Editing a minibinder against Immunity protein 50 from Myroides odoratus

Target sequence: MMNILDIVDNSTFLNKIYPDGLVHFSLGNFVLTQDRITMVLHEETEPAIRVEKWSEWGKDYNIVAIELLGTVIHKATINNWQNNKESVSFEQDIFVQDDQLNIQFKGVDWHIEFALSTLVFQRCSTYLKS

Starting binder sequence: MSLKERITAFLKKKYPDAEINFHRQEPDGRSAIFFVFKGDVVIPVQVTIDEKGEYKQEPWPPN

Here is the predicted structure of the unmutated complex.
């Protein structure tokens, strides 16, 4: 099974801080426009190296919010997104087919599916979830 | 020399033992985002070259 970082372009920083990929994340907000999607993943794993600005894992932050930009959108299916409870427990299916990046996430009563040309790392930030 | 090449050279001189990783050039055409890997610490920076050719470095993202 492919990890989502395997299909992310411009991901050197992410691969350095998460050498095993993104393994424990919830889905944050996403924004669709005509031909692009911005999605935010909330990774709940301590980075493998210290990021100077972020201070202490567990004290100052315990979430790394990762913004990804997807373009061009070939397919988008969004069912019952309101049922996403920021759980890290959901099914993932990530694969490349016909030169398209296919991303499928499925929870108990929700699922989303995208087929994209590219997925690019934009920025990340941190916060502390109580 | 491109903006990327100029800022890379600046950062390599400032951090001679670090791995310097280009992230992207900003739309303003005078700044770029880099990751500076110093051992087990990474420093995300935005570097701008002003009108006088001076290099200005700040943490990225700014907030």
């Amino acid at each position: 099974m492919m990890n989502i970082l395997d299909i992310v372009d411009n991901s050197t920083f992410l691969n350095k801080i998460y050498p095993d990929g993104l393994v424990h994340f919830s889905l944050g907000n996403f924004v669709l426009t005509q031909d692009r999607i911005t999605m935010v993943l909330h990774e709940e794993t301590e980075p493998a190296i210290r990021v100077e600005k972020w201070s202490e894992w567990g004290k100052d932050y315990n979430i790394v919010a990762i913004e990804l930009l997807g373009t061009v959108i070939h397919k988008a299916t969004i069912n019952n997104w309101q049922n996403n409870k920021e759980s890290v427990s959901f099914e993932q299916d990530i694969f490349v087919q016909d030169d398209q990046l296919n991303i499928q996430f499925k929870g108990v009563d929700w699922h989303i599916e995208f087929a994209l040309s590219t997925l690019v790392f934009q920025r990340c930030s941190t916060y502390l979830k109580s | 020399m491109s903006l990327k090449e100029r800022i890379t050279a600046f950062l390599k001189k400032k951090y001679p033992d670090a791995e310097i990783n280009f992230h992207r050039q900003e739309p303003d055409g005078r700044s770029a985002i880099f990751f500076v890997f110093k051992g087990d610490v990474v420093i995300p920076v935005q570097v701008t070259i002003d009108e006088k050719g001076e290099y200005k470095q700040e943490p990225w993202p700014p907030n």

The structures and effects on binding described here are computed predictions, presumably reasonable guesses, and none has been measured.

1. The first edit is H23F, on the binder's first strand. H23 hydrogen-bonds to target N10 through both backbone and side chain, bonds to the backbone of target Q122, and lies against target F121. Predicted binding is much stronger, and this variant becomes the incumbent, the design that receives further edits. F23 keeps the backbone bond and trades the side-chain bonds for packing against N10 and F121, while binder F35 and F37 lose touch with target F121 and F13, respectively. A nonpolar ring probably suits the surface around F121 better than a polar one.

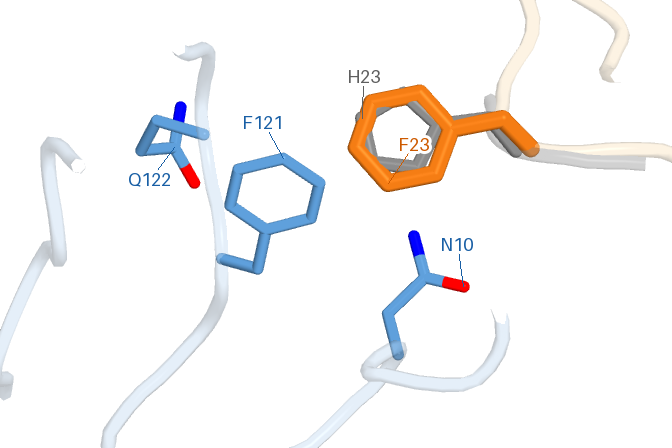
H23F beside target N10, F121 and Q122, with the old side chain in gray, the new one in orange and target residues in blue. Each close-up shows one of several predicted models, with close polar atoms joined by dashes; only those that persist from model to model count as bonds in the text.

2. F35K/P44V changes binder F35, on the second strand against target F13, and binder P44, on the third strand against target V51. The variant ranks far below the incumbent. It cannot be placed reliably on the target, so its contacts are unknown. Burying a charged lysine beside F13 could be costly, though removing the proline may also matter.

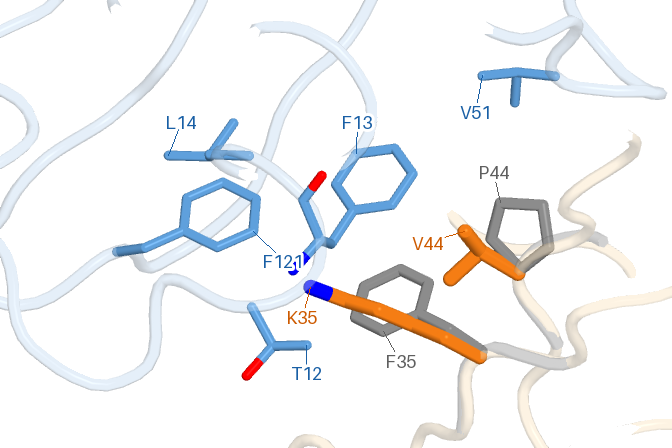
F35K/P44V laid onto the earlier design's pose, near target F13, V51 and F121.

3. In F37Y/D40N, the old phenylalanine rests on target K16 and I49, and the old aspartate, in a loop, pairs its backbone with that of target R50. This variant scores above the incumbent, and both edits are carried forward. Y37 keeps the same partners, while N40 retains the backbone bond and adds contact with I49. A neutral amide may settle beside that hydrophobic residue more easily than a carboxylate, but either edit could supply the gain.

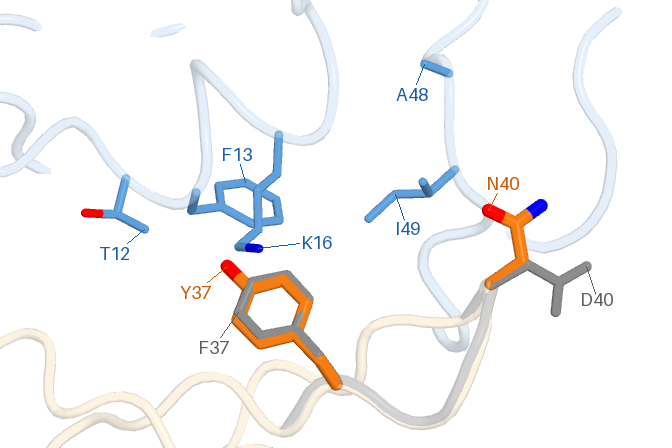
F37Y/D40N with target F13, K16, A48 and I49.

4. F35Y/P44L replaces the binder ring that meets target F13 and the proline that meets target V51. The pair is predicted to be very damaging. Y35 still reaches F13, and L44 now touches F13 instead of V51. An added hydroxyl in nonpolar surroundings and the lost V51 contact are both plausible causes.

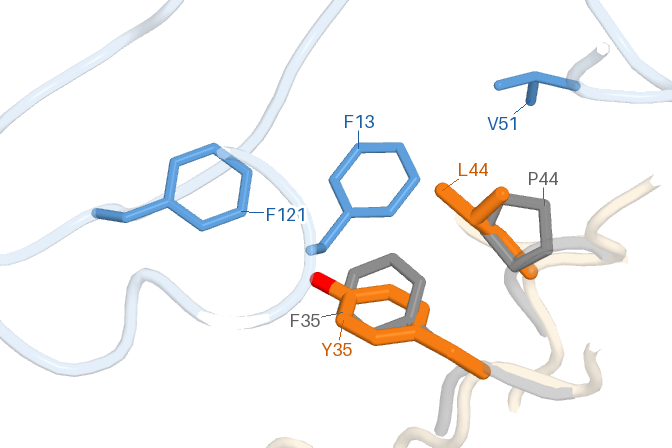
F35Y/P44L among target F13, V51 and F121.

5. N21D puts a negative charge on the first strand, where the asparagine only grazes target T12. Predicted binding is essentially unchanged, and the incumbent stays. D21 makes equally faint contact with T12, suggesting that this position is peripheral enough to accept either an amide or an acid.

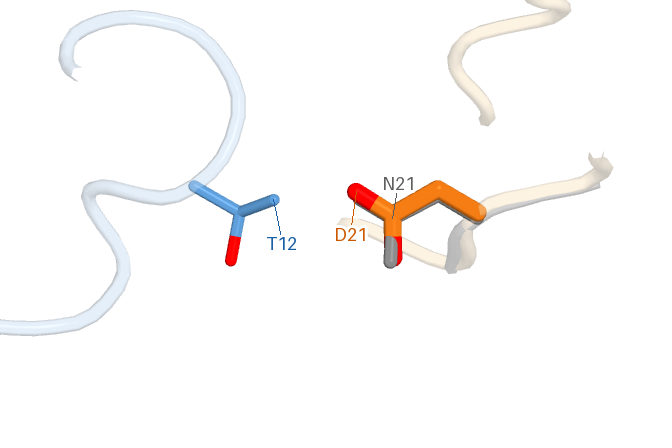
N21D next to target T12.

6. F35L/V41Q alters binder F35, the partner of target F13, together with binder V41, which lies against target R50 and E52. The variant scores far below the incumbent. No dependable binding arrangement emerges. Leucine lacks the flat face that phenylalanine offers F13, and glutamine favors a strand less than valine does, so either edit might be responsible.

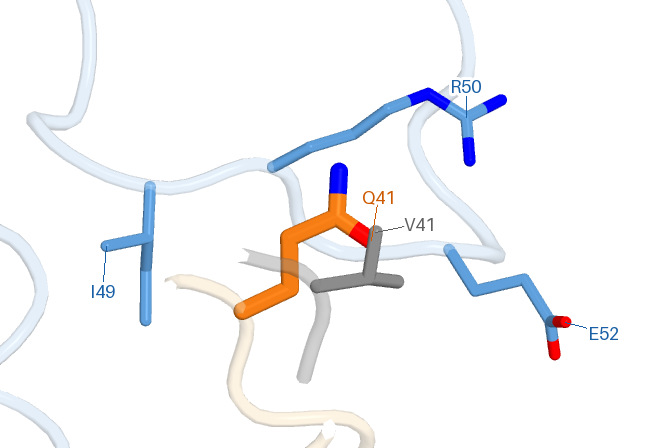
V41Q laid onto the earlier design's pose, with target I49, R50 and E52.

7. N40L/V41M changes neighboring binder residues. N40 touches target I49 and bonds to the backbone of target R50, while V41 contacts target R50 and E52. Together the edits are expected to hurt badly. The binder's position on the target becomes uncertain, perhaps because the new side chains disturb the loop and the start of the third strand, where the two backbones pair.

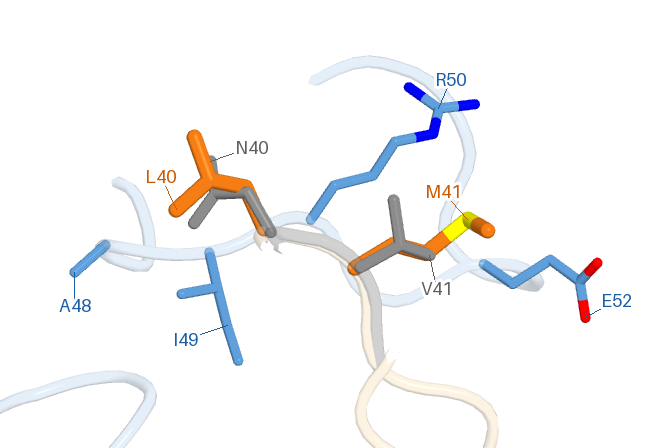
N40L/V41M near target A48, I49, R50 and E52.

8. N40G removes the side chain that meets target I49, at the residue whose backbone pairs with target R50. Predicted binding is weaker, so the asparagine stays. G40 only brushes I49 and R50. Glycine offers little packing surface, and its flexibility may loosen the backbone pairing.

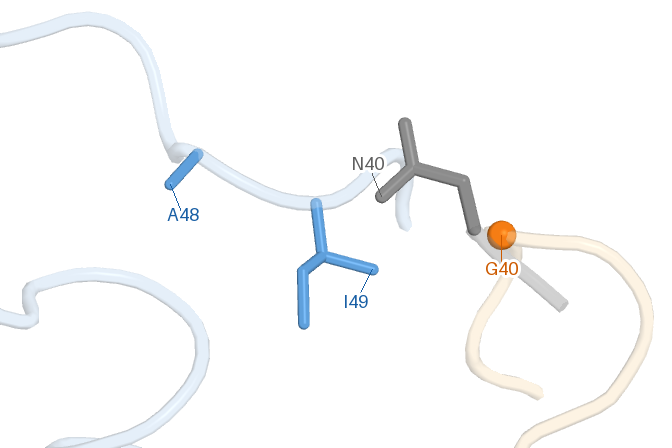
N40G beside target A48 and I49.

9. F23A cuts the binder ring lying against target N10 and F121 down to a methyl group. The variant ranks much lower and has no well-defined placement on the target. Alanine could still make the backbone bond to N10, so the loss suggests that the ring's packing is an important anchor.

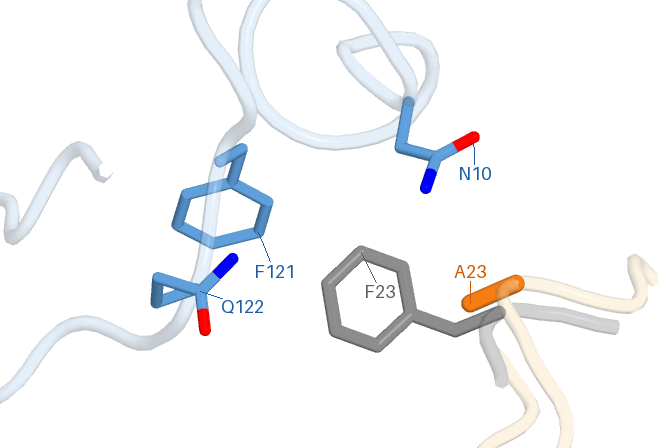
F23A with target N10, F121 and Q122.

10. R24L/N63Y edits the first strand and the binder's C terminus. R24 hydrogen-bonds to the backbone of target Q122 while sitting near the like charge of target R123, and N63 has only marginal contact with target K53. Predicted binding is far weaker. L24 finds no lasting partner, although Y63 makes a backbone hydrogen bond to K53. The Q122 bond may be worth more than any relief of charge repulsion, but the tyrosine could share the blame.

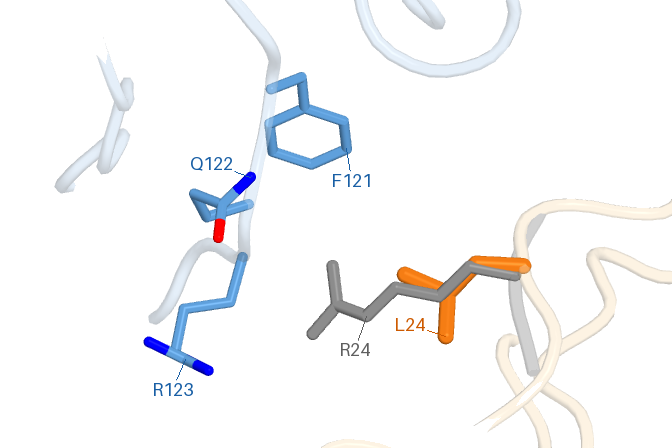
R24L near target F121, Q122 and R123.

11. S31T adds a methyl group to a second-strand serine that has no consistent contact with the target. The edit is predicted to be tolerated, ranking about level with the incumbent, and is not kept. T31 is just as uninvolved, which probably explains why so little changes.

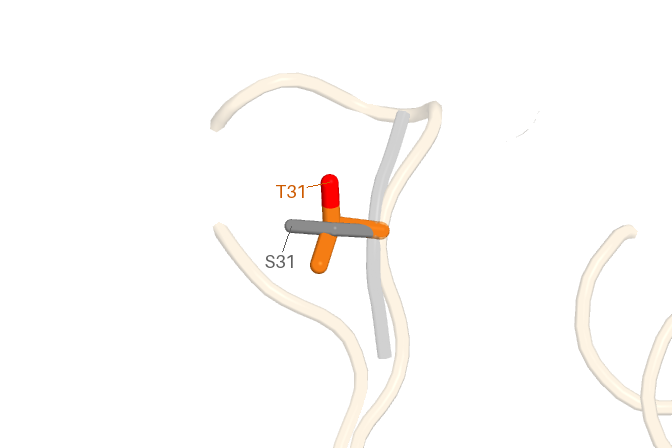
S31T, with no target residue close enough to be drawn.

12. F35W/V42M enlarges two binder residues that contact target F13. V42 also nestles against target I49 and V51 and pairs its backbone with target R50 and E52. The combination is expected to hurt greatly. The modelled complex is too uncertain to supply contacts, but extra bulk at either position might crowd this hydrophobic patch and push the paired backbones apart.

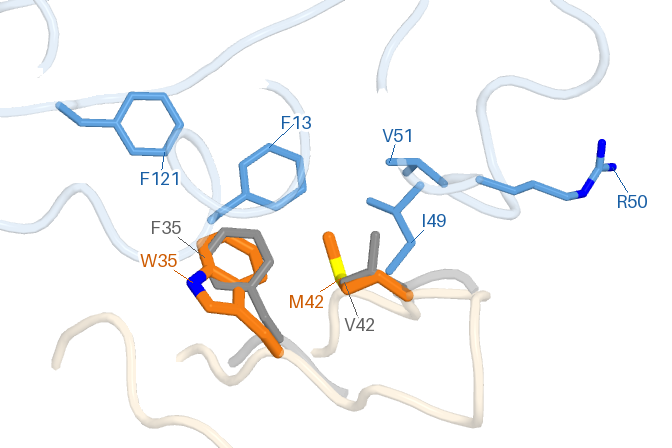
F35W/V42M among target F13, I49, R50, V51 and F121.

13. N21D/P61L changes the asparagine that skims target T12 and a proline in the C-terminal loop whose backbone bonds to target K53. The variant ranks higher and becomes the incumbent with both edits. D21 now rests against T12, while L61 makes a backbone bond to target W54 and packs against target C124. Binder V41 loses contact with target E52. Because N21D alone is neutral in variant 5, P61L probably supplies the gain, perhaps by bringing a nonpolar side chain to C124 and freeing the backbone from proline's constraint.

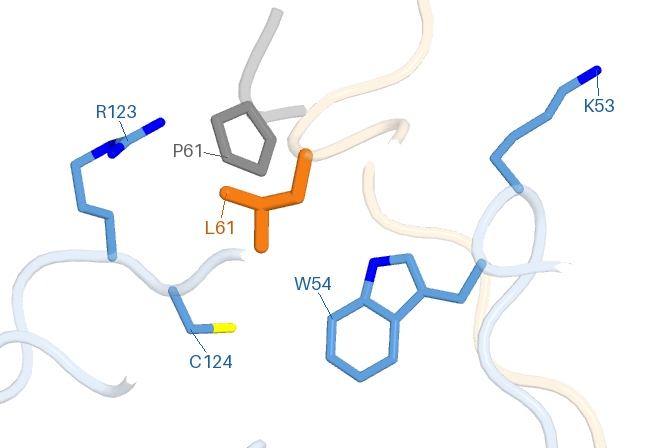
P61L with target K53, W54, R123 and C124.

14. Y37W/L61W introduces tryptophan at binder Y37, which lies on target K16 and I49, and at binder L61, which engages target W54 and C124. This variant scores far below the incumbent. W37 additionally reaches target F13 and I17, but W61 gives up W54 and C124 for target K53. Elsewhere, binder D21 leaves target T12 for a salt bridge with K16, and binder V41 regains target E52. The large rings may shift the fit in ways that the added contacts cannot repay.

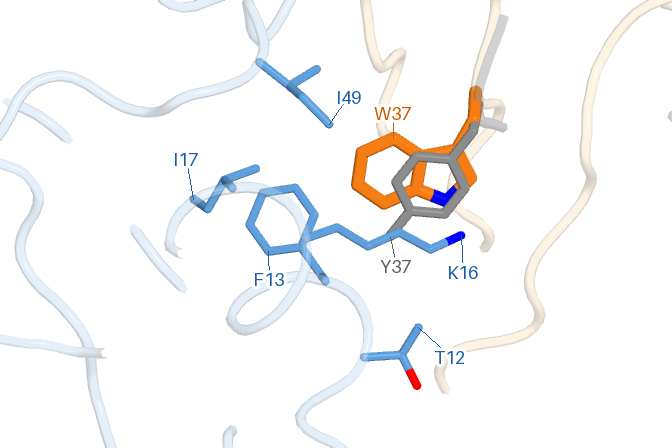
Y37W near target F13, K16, I17 and I49.

15. R24N/I43Q replaces the arginine bonded to the backbone of target Q122 and a third-strand isoleucine lying against target E52. The edits are predicted to be strongly damaging. Q43 keeps the E52 contact and adds a hydrogen bond to it, but N24 has no stable partner, and binder L61 loses its bond to target W54. Asparagine is probably too short to reach Q122, and glutamine may support the strand less well than isoleucine.

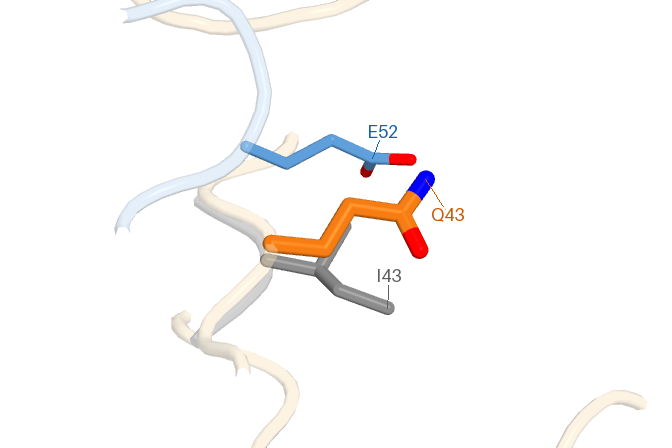
I43Q beside target E52.

16. I43N changes only the isoleucine that rests on target E52. Predicted binding is much weaker. N43 still touches E52, but the binder's C-terminal stretch rearranges: P59 leaves target K53, and L61 loses target W54 and C124. New contacts form from binder V41, W60 and P62 to target E52, K53 and R123, respectively. The branched, hydrophobic isoleucine may help hold the strand and tail in place, which also fits the lost W54 bond in variant 15.

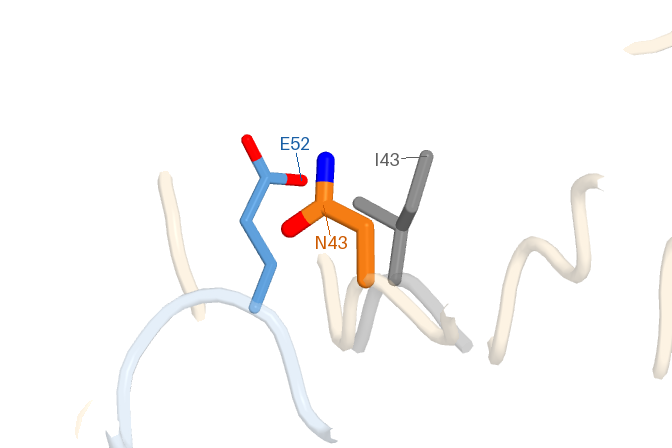
I43N beside target E52.

17. F23Y adds a hydroxyl to the binder residue that packs against target N10 and F121 and bonds to N10 through its backbone. The variant ranks far lower. Y23 keeps those contacts and adds hydrogen bonds to the backbones of target F121 and Q122, while binder L61 gains contact with target R123. The contacts do not explain the loss. One possibility, consistent with histidine also trailing phenylalanine, is that stripping water from a polar group here costs more than its bonds return.

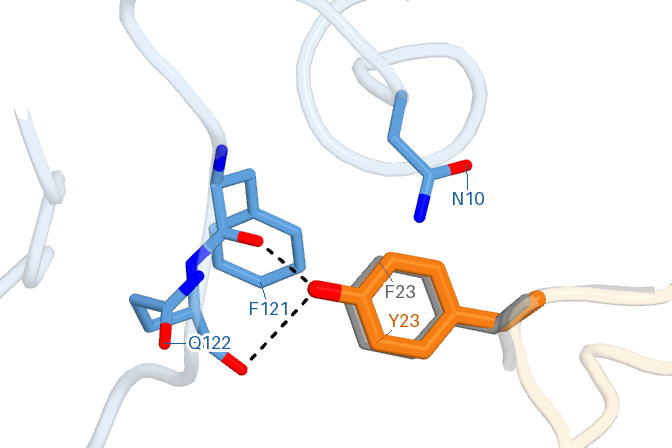
F23Y with target N10, F121 and Q122.

The best design overall is variant 13, which carries N21D/H23F/F37Y/D40N/P61L. It ranks far above the starting binder, and its interface is predicted with confidence.

Final binder sequence: MSLKERITAFLKKKYPDAEIDFFRQEPDGRSAIFFVYKGNVVIPVQVTIDEKGEYKQEPWLPN

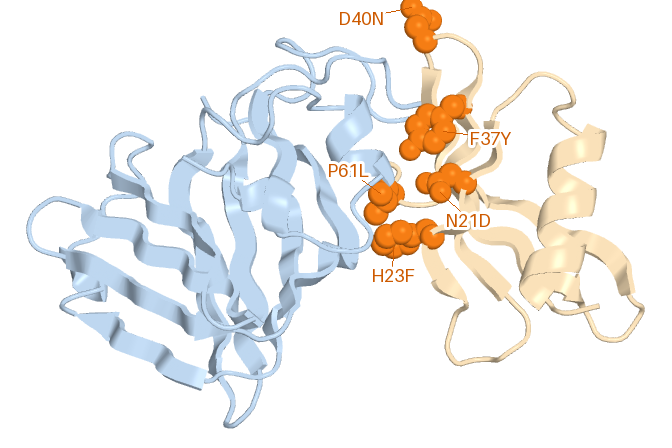
The whole final complex, with the target in pale blue, the binder in pale orange and side chains that differ from the start as orange spheres.

The predictions favor a binder that pairs its backbone with target R50 and E52, through positions 40 and 42, and surrounds that pairing with closely fitted nonpolar side chains. Binder F35, V42 and P44 cover the patch formed by target F13, I49 and V51, with binder Y37 on target K16 and I49 and a salt bridge from binder E19 to K16. Every variant that changes F35, V41, V42 or P44 ranks far lower, although each carries two edits, so no single position's role is isolated.

The clearest preferences in the binder are phenylalanine at 23, against target N10 and F121, isoleucine over asparagine at 43, and asparagine over glycine at 40. Paired edits also point to arginine at 24, reaching the backbone of target Q122, and leucine at 61, beside target W54 and C124. Positions 21 and 31 tolerate the conservative edits tried.

The predictions argue against a small or polar residue at binder position 23, an amide at 43 and, less certainly, tryptophan at 35, 37 or 61. Extra hydrogen bonds or wider contact do not by themselves bring stronger predicted binding to this target.